# Tuning a minibinder against a bacterial UspA domain

A tyrosine on a short helical stretch is the landmark of this site on a bacterial UspA domain-containing protein. The starting design, a 66-residue helical minibinder, cups its ring and extends across nearby hydrophobic and acidic surfaces.

Target sequence: MFKKILIANDGSTSAKNALKVAIDLAKKYNAELHSISVEEGLPHYAATIGEVEEFKHEANNYFRKVNEEAIEMAKKEEVELHVKVLPGHEVETIVNYTREGKFDLLVIGFMGHSKIFGRVWGSSSYNITKLAPCTVIVVK

Starting binder: SSAEALLQFLKALRNPLQGNIVSLEDIAELKRWLERRERRYEDDPEIQEEIRRIMRILERQERAQQ

Here is the predicted structure of the unmutated complex.
């Protein structure tokens, strides 16, 4: 049914749960498995703060470590994972990458209740589900 | 580490945010950016506390401008 699967991986716990499901689906369908991580720019106000360069350096290392872990998780299940990190806005970049890569399944984590922001459904996961050009699985 | 760098950056944001008027557009952008970090670091209590502190500052400014 599915031949080319994309998992959105921002390194969160919900993304790790989604990755486990995506790996299992790739095994079952003998599908290609890819992940996308998005490096967002700093918000305008935050870019004016003097500690920006050290933060940017460590932010660049964040997804390297996320992807190393993801590749190891997939390898334990004998699944090859193709990783990609792209700059841009999270929702727009994921939707465009899904379309351009002709993925037939997008797997995302459920970004659930936020105690700080009071949301039951995270704004990114809602918009990705609405705008994606293919079947979306939201993993709780 | 990326968590330590984020924590120091969040701490560096507090004083400028308290001492300056921040536009409603910048507040909204900051809130979205912070929400994504809340998700990424949900298991880091120090980062969660700093995001919470910044959110309180942003909400006060938002109310004052409405």
């Amino acid at each position: 049914m599915f031949k080319k699967i994309l998992i959105a991986n921002d390194g969160s716990t919900s993304a790790k749960n989604a990755l486990k499901v995506a790996i299992d689906l790739a095994k079952k369908y003998n599908a290609e498995l890819h992940s996308i991580s998005v490096e967002e720019g700093l918000p305008h106000y935050a870019a004016t703060i003097g500690e920006v360069e050290e933060f940017k350096h460590e932010a660049n290392n964040y997804f390297r470590k996320v992807n190393e872990e993801a590749i190891e998780m997939a390898k334990k299940e004998e699944v090859e994972l193709h990783v990609k990190v792209l700059p841009g806005h999270e929702v727009e970049t994921i939707v465009n990458y899904t379309r351009e890569g002709k993925f037939d399944l997008l797997v995302i984590g459920f970004m659930g209740h936020s105690k700080i922001f009071g949301r039951v459904w995270g704004s990114s996961s809602y918009n990705i589900t609405k705008l994606a050009p293919c079947t979306v699985i939201v993993v709780k | 580490s990326s968590a330590e760098a984020l924590l120091q950056f969040l701490k560096a944001l507090r004083n400028p945010l308290q001492g300056n008027i921040v536009s409603l557009e910048d507040i909204a952008e900051l809130k979205r950016w912070l929400e994504r970090r809340e998700r990424r670091y949900e298991d880091d209590p120090e980062i969660q506390e700093e995001i919470r502190r910044i959110m309180r500052i942003l909400e006060r400014q938002e109310r004052a401008q409405q």

All structures and effects on binding are computed rather than measured. Substitutions are always in the binder, and each variant is compared with the parent sequence, the best design up to that point.

## 1. L30→H

What happens when histidine replaces L30 in helix 2?

Result: L30→H is computed to be neutral and is not kept. Leucine lies against target P43 and Y45, whereas histidine retains only P43. Hydrogen bonds to target H44, Y45 and E58 also disappear elsewhere, at no evident cost.

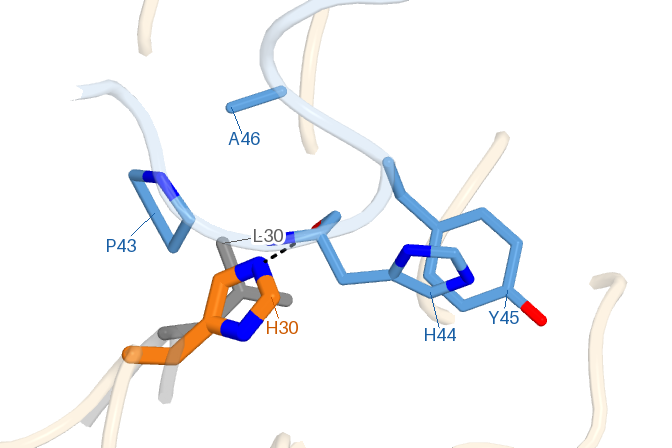
L30→H near target P43, H44 and Y45, with the old side chain gray, the new one orange and target residues blue. Dashes in these pictures mark polar contacts in a single prediction; the text goes by what most predictions agree on, which may be fewer bonds.

## 2. S2→A

How does alanine fare in place of S2, at the start of helix 1?

Result: S2→A performs much like the parent sequence in silico, so serine stays. Alanine still touches target Y62 but gives up the hydrogen bond to the target E58 backbone, which suggests that this bond contributes little.

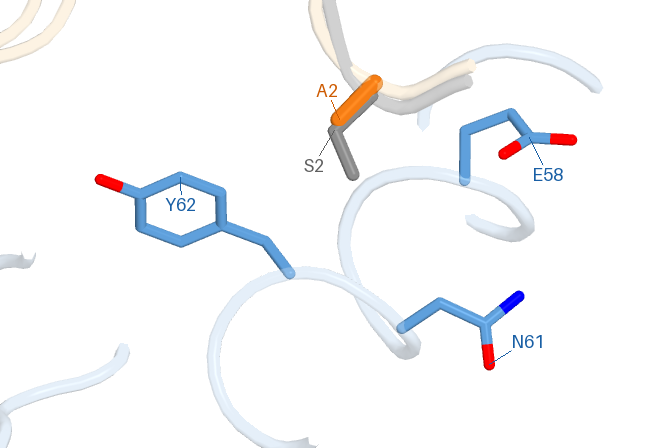
S2→A beside target E58, N61 and Y62.

## 3. P16→S

What follows from exchanging P16 in helix 1 for serine?

Result: P16→S outperforms the parent sequence in silico and is carried forward. Serine preserves proline's contacts with target Y45 and I49, including the backbone hydrogen bond to Y45, and adds a side-chain hydrogen bond to that tyrosine. The new bond plausibly explains the gain, which comes even though binder L13 loses touch with target A46.

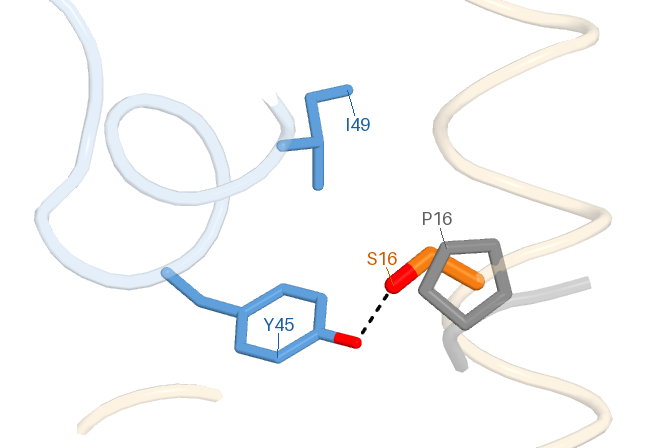
P16→S beside target Y45 and I49.

## 4. R36→Q and E38→A

What is the effect of removing two opposite charges from helix 2?

Result: R36→Q with E38→A underperforms severely in silico and is dropped. In the parent sequence, R36 forms a salt bridge with target E40 and touches target E90, while E38 hydrogen-bonds to target S114 and rests on target I116 and F117. The variant cannot be placed reliably on the target, and this pair alone does not show which substitution is responsible.

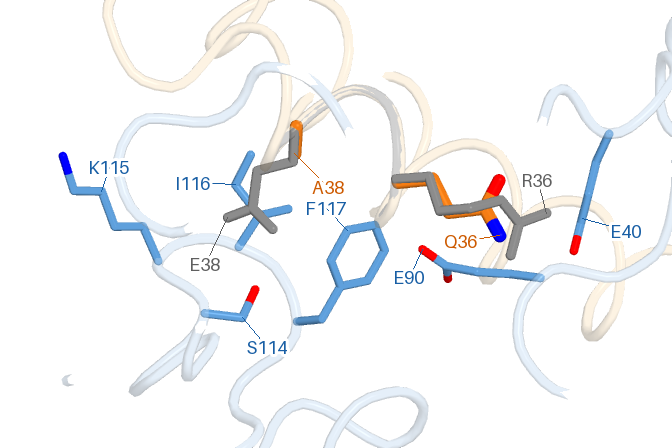
R36→Q and E38→A overlaid on the earlier design's pose, near target E40, E90, S114, I116 and F117.

## 5. R40→M and E42→D

How does the design respond to methionine at the end of helix 2 and a shorter acid in the following loop?

Result: R40→M with E42→D is computed to be favorable, and both join the parent sequence. R40 bonded to target E39 and the V38 backbone while touching target Y62 and F63; methionine instead settles against target D10 and Y62. D42 preserves the hydrogen bonds to target T13. Binder R36 takes up the bond to target V38, and binder F9 and A12 reach target E51. Methionine may leave R36 more room, but neither substitution is tested alone.

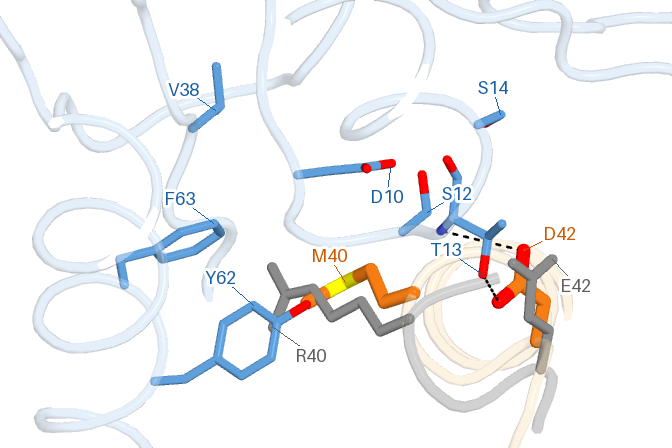
R40→M and E42→D among target D10, T13, V38, Y62 and F63.

## 6. R36→Q

What does glutamine at position 36 of helix 2 do by itself?

Result: R36→Q is computed to be strongly unfavorable, so arginine stays. R36 makes salt bridges with target E40 and E90 and a hydrogen bond to the target V38 backbone. With glutamine, no dependable binding arrangement emerges. A shorter, neutral side chain probably cannot satisfy this acidic patch, which could also account for variant 4.

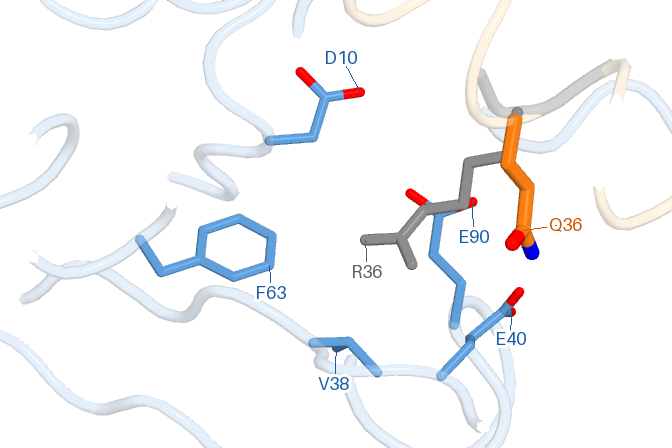
R36→Q superimposed on the earlier design's pose, near target V38, E40 and E90.

## 7. S2→A and R37→V

What if alanine in helix 1 is paired with valine in helix 2?

Result: S2→A with R37→V greatly underperforms in silico and is discarded. In the parent sequence, S2 touches target Y62 and R37 has no persistent partner on the target. The variant's placement is uncertain, and these contacts do not explain so large a loss.

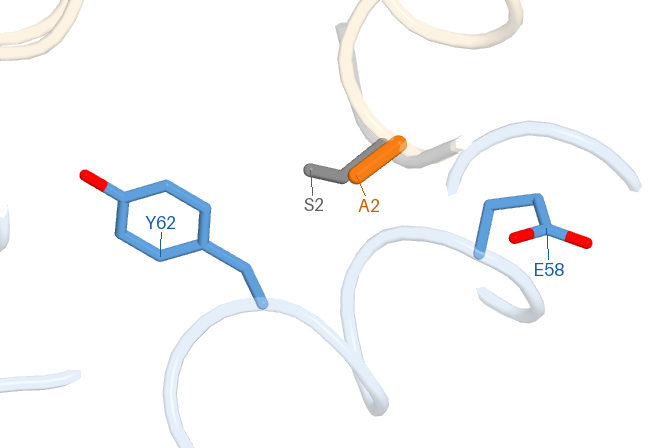
S2→A from this variant, laid onto the earlier design's pose beside target E58 and Y62.

## 8. S2→A and Q8→K

How does the same alanine fare alongside a lysine in helix 1?

Result: S2→A with Q8→K makes no appreciable difference in silico, and the parent sequence stands. Alanine maintains the contact with target Y62. Lysine forms a salt bridge with target E54 where glutamine had no lasting contact, yet the pair yields no net gain.

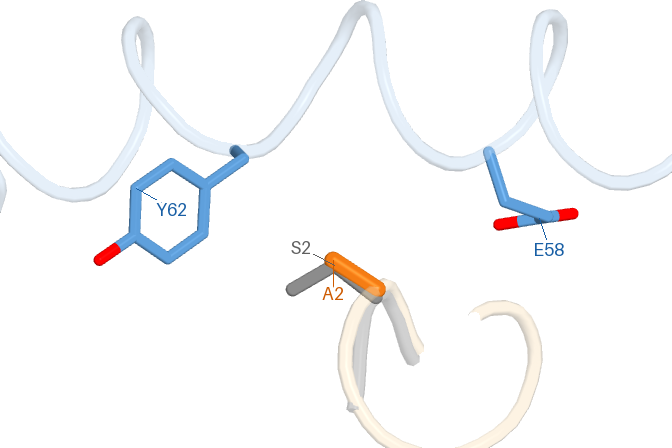
S2→A next to target E58 and Y62.

## 9. K31→D and E35→F

What comes of reversing one charge in helix 2 and replacing another with an aromatic ring?

Result: K31→D with E35→F is computed to be highly unfavorable, and neither is kept. Both original residues lean on target F117, with K31 close to the like charge of target R119. D31 hydrogen-bonds to target S114 and touches target I116 and F117, while F35 lies against target M111, G112 and H113. Binder helix 1 meanwhile loses contacts with target E51, E58 and Y62, so the new fit at this loop may disturb the rest of the interface.

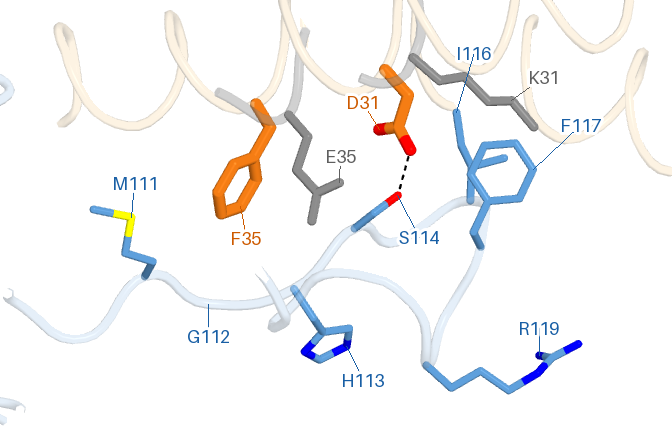
K31→D and E35→F near target M111, H113, S114, F117 and R119.

## 10. F9→L and K31→R

How do leucine in helix 1 and arginine in helix 2 compare with the residues they replace?

Result: F9→L with K31→R underperforms by a wide margin in silico and is set aside. F9 nestles among target L42, A46, I49, E51, V52 and F55, and K31 touches target F117. The variant has no trustworthy docked position. Leucine may underfill the largely hydrophobic pocket, although arginine near target R119 could also contribute.

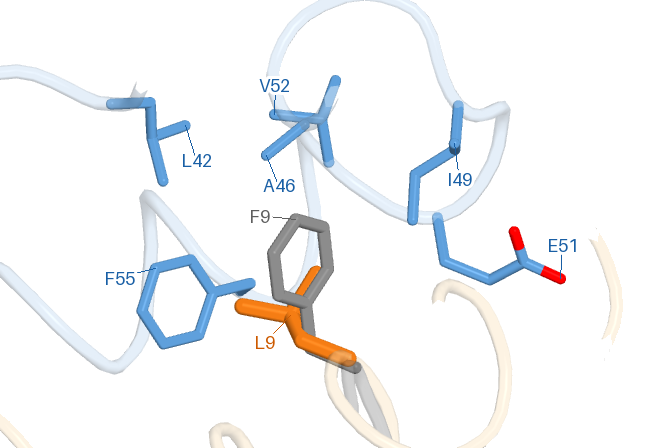
F9→L overlaid on the earlier design's pose, among target L42, A46, I49, V52 and F55.

## 11. D26→F

What happens when D26 in helix 2 becomes aromatic?

Result: D26→F is computed to be unfavorable, and aspartate remains. Aspartate sits against target Y45, whereas phenylalanine meets target H44 instead. The ring may be too bulky for the space beside the tyrosine.

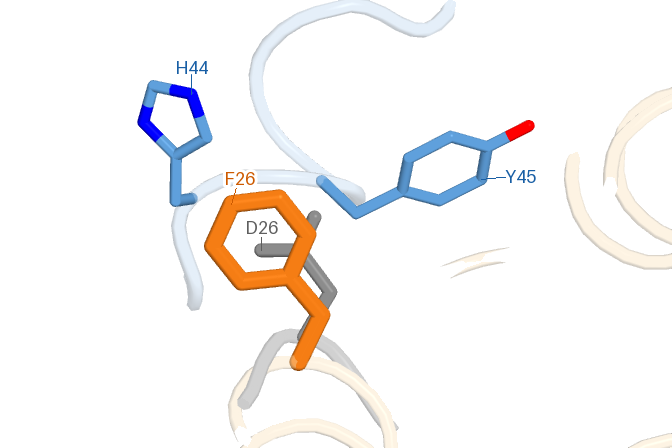
D26→F beside target H44 and Y45.

## 12. Q8→K

What does lysine at position 8 of helix 1 do alone?

Result: Q8→K is neutral in silico and is not adopted here. Unlike glutamine, lysine reaches target E54 and forms a salt bridge, and binder E35 gains contact with target R119. The bridge's benefit may be offset by the cost of stripping water from both charges.

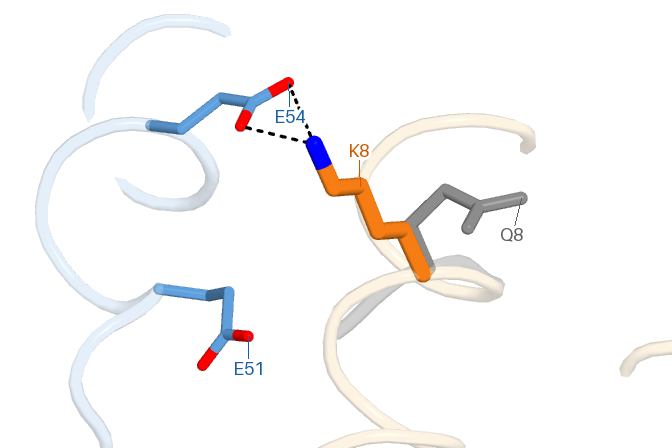
Q8→K near target E51 and E54.

## 13. K31→I and E62→Q

What is the effect of uncharged replacements at K31 in helix 2 and E62 in helix 3?

Result: K31→I with E62→Q comes out about level in silico, leaving the parent sequence unchanged. Isoleucine keeps the contact with target F117 and removes the positive charge near target R119, suggesting that any repulsion was minor. Neither residue at binder position 62 engages the target consistently.

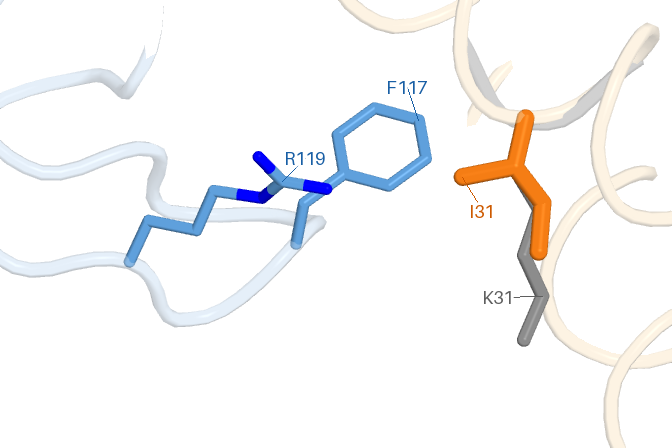
K31→I beside target F117 and R119.

## 14. Q8→K and R37→V

How do the helix 1 lysine and the helix 2 valine behave together?

Result: Q8→K with R37→V outperforms the parent sequence in silico, and both are carried forward. K8 again pairs with target E54, while V37, like the arginine, makes no stable target contact. Binder W33 loses target F55, and binder R36 loses its bridge to target E40 and its packing against target E90, though its E90 salt bridge survives. Since Q8→K alone is neutral, valine appears to help in this combination. The contacts explain neither this gain nor the contrast with variant 7.

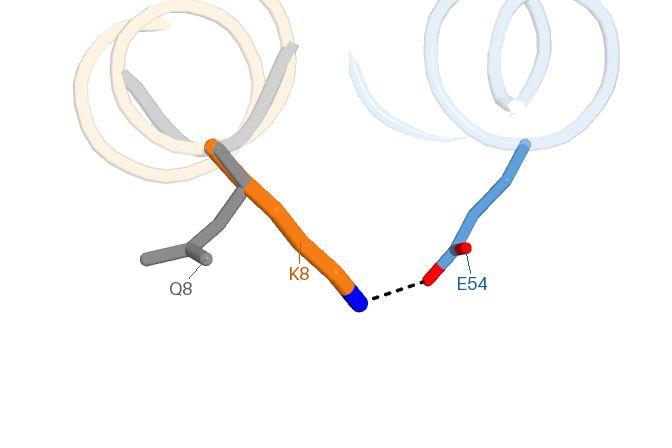
Q8→K beside target E54.

## 15. L17→M and R39→A

What follows from methionine in helix 1 together with trimming R39 in helix 2 to alanine?

Result: L17→M with R39→A is computed to be neutral and is not retained. Methionine touches target Y45 as leucine did. Alanine stays against target M111 but forfeits salt bridges to target D10 and E90. Those bridges may be dispensable, or offset by new contacts such as binder L13 with target I49 and binder L34 with target F117.

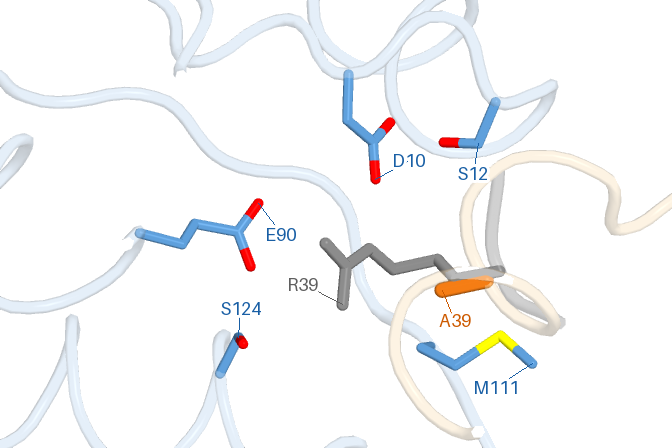
R39→A near target D10, E90 and M111.

## 16. F9→V and E35→L

How does valine in helix 1 fare with leucine in helix 2?

Result: F9→V with E35→L underperforms in silico and is rejected. Valine keeps target E51, V52 and F55 but no longer reaches target L42, A46 or I49. Leucine touches only target V120, whereas E35 lay against target F117 and bonded to target R119 and S123. Either the emptier pocket or the lost polar bonds could be responsible.

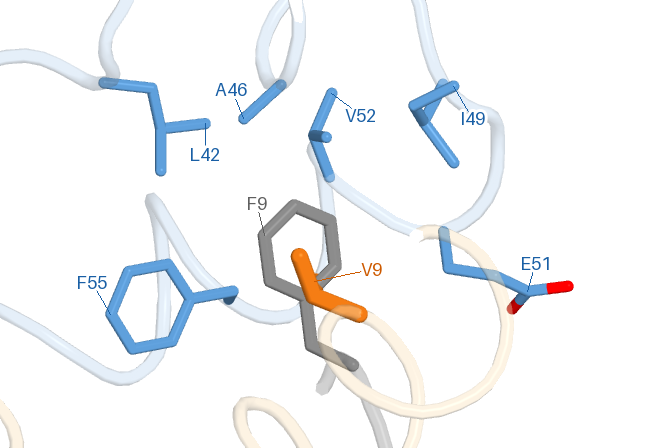
F9→V among target L42, A46, I49, E51, V52 and F55.

## What the target wants from a binder

The best design is variant 14, which carries Q8→K, P16→S, R37→V, R40→M and E42→D. It far outperforms the starting design in silico, and its interface is predicted with confidence.

Final binder: SSAEALLKFLKALRNSLQGNIVSLEDIAELKRWLERVERMYDDDPEIQEEIRRIMRILERQERAQQ

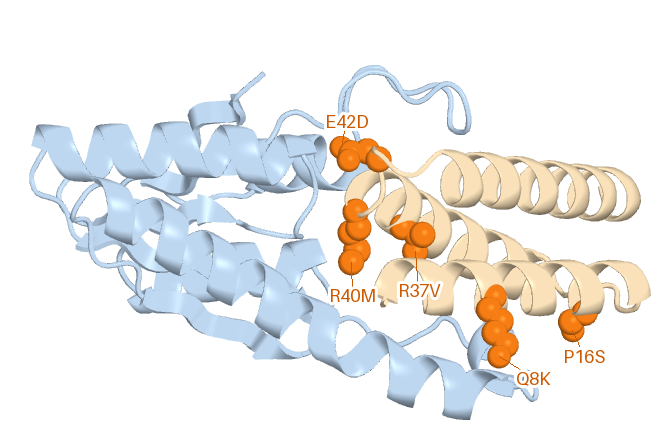
The final complex, with the target pale blue, the binder pale orange and side chains that differ from the start as orange spheres.

The predictions most clearly favor arginine at binder position 36, facing target E40 and E90, and serine at position 16, hydrogen-bonding to target Y45. Paired substitutions suggest a preference for a large aromatic at position 9, filling the pocket between target L42, I49 and F55, and for glutamate at position 35, near target R119 and S123. Binder M40 with D42, beside target Y62 and T13, is favored as a pair, as is binder K8 with V37.

The predictions argue against neutralizing binder R36 or placing a bulky ring at position 26 and, less certainly, against shrinking binder F9 or making position 35 hydrophobic. They do not reward every added salt bridge, and they favor checking each combination afresh, since R37→V accompanies a gain with Q8→K but a large loss with S2→A.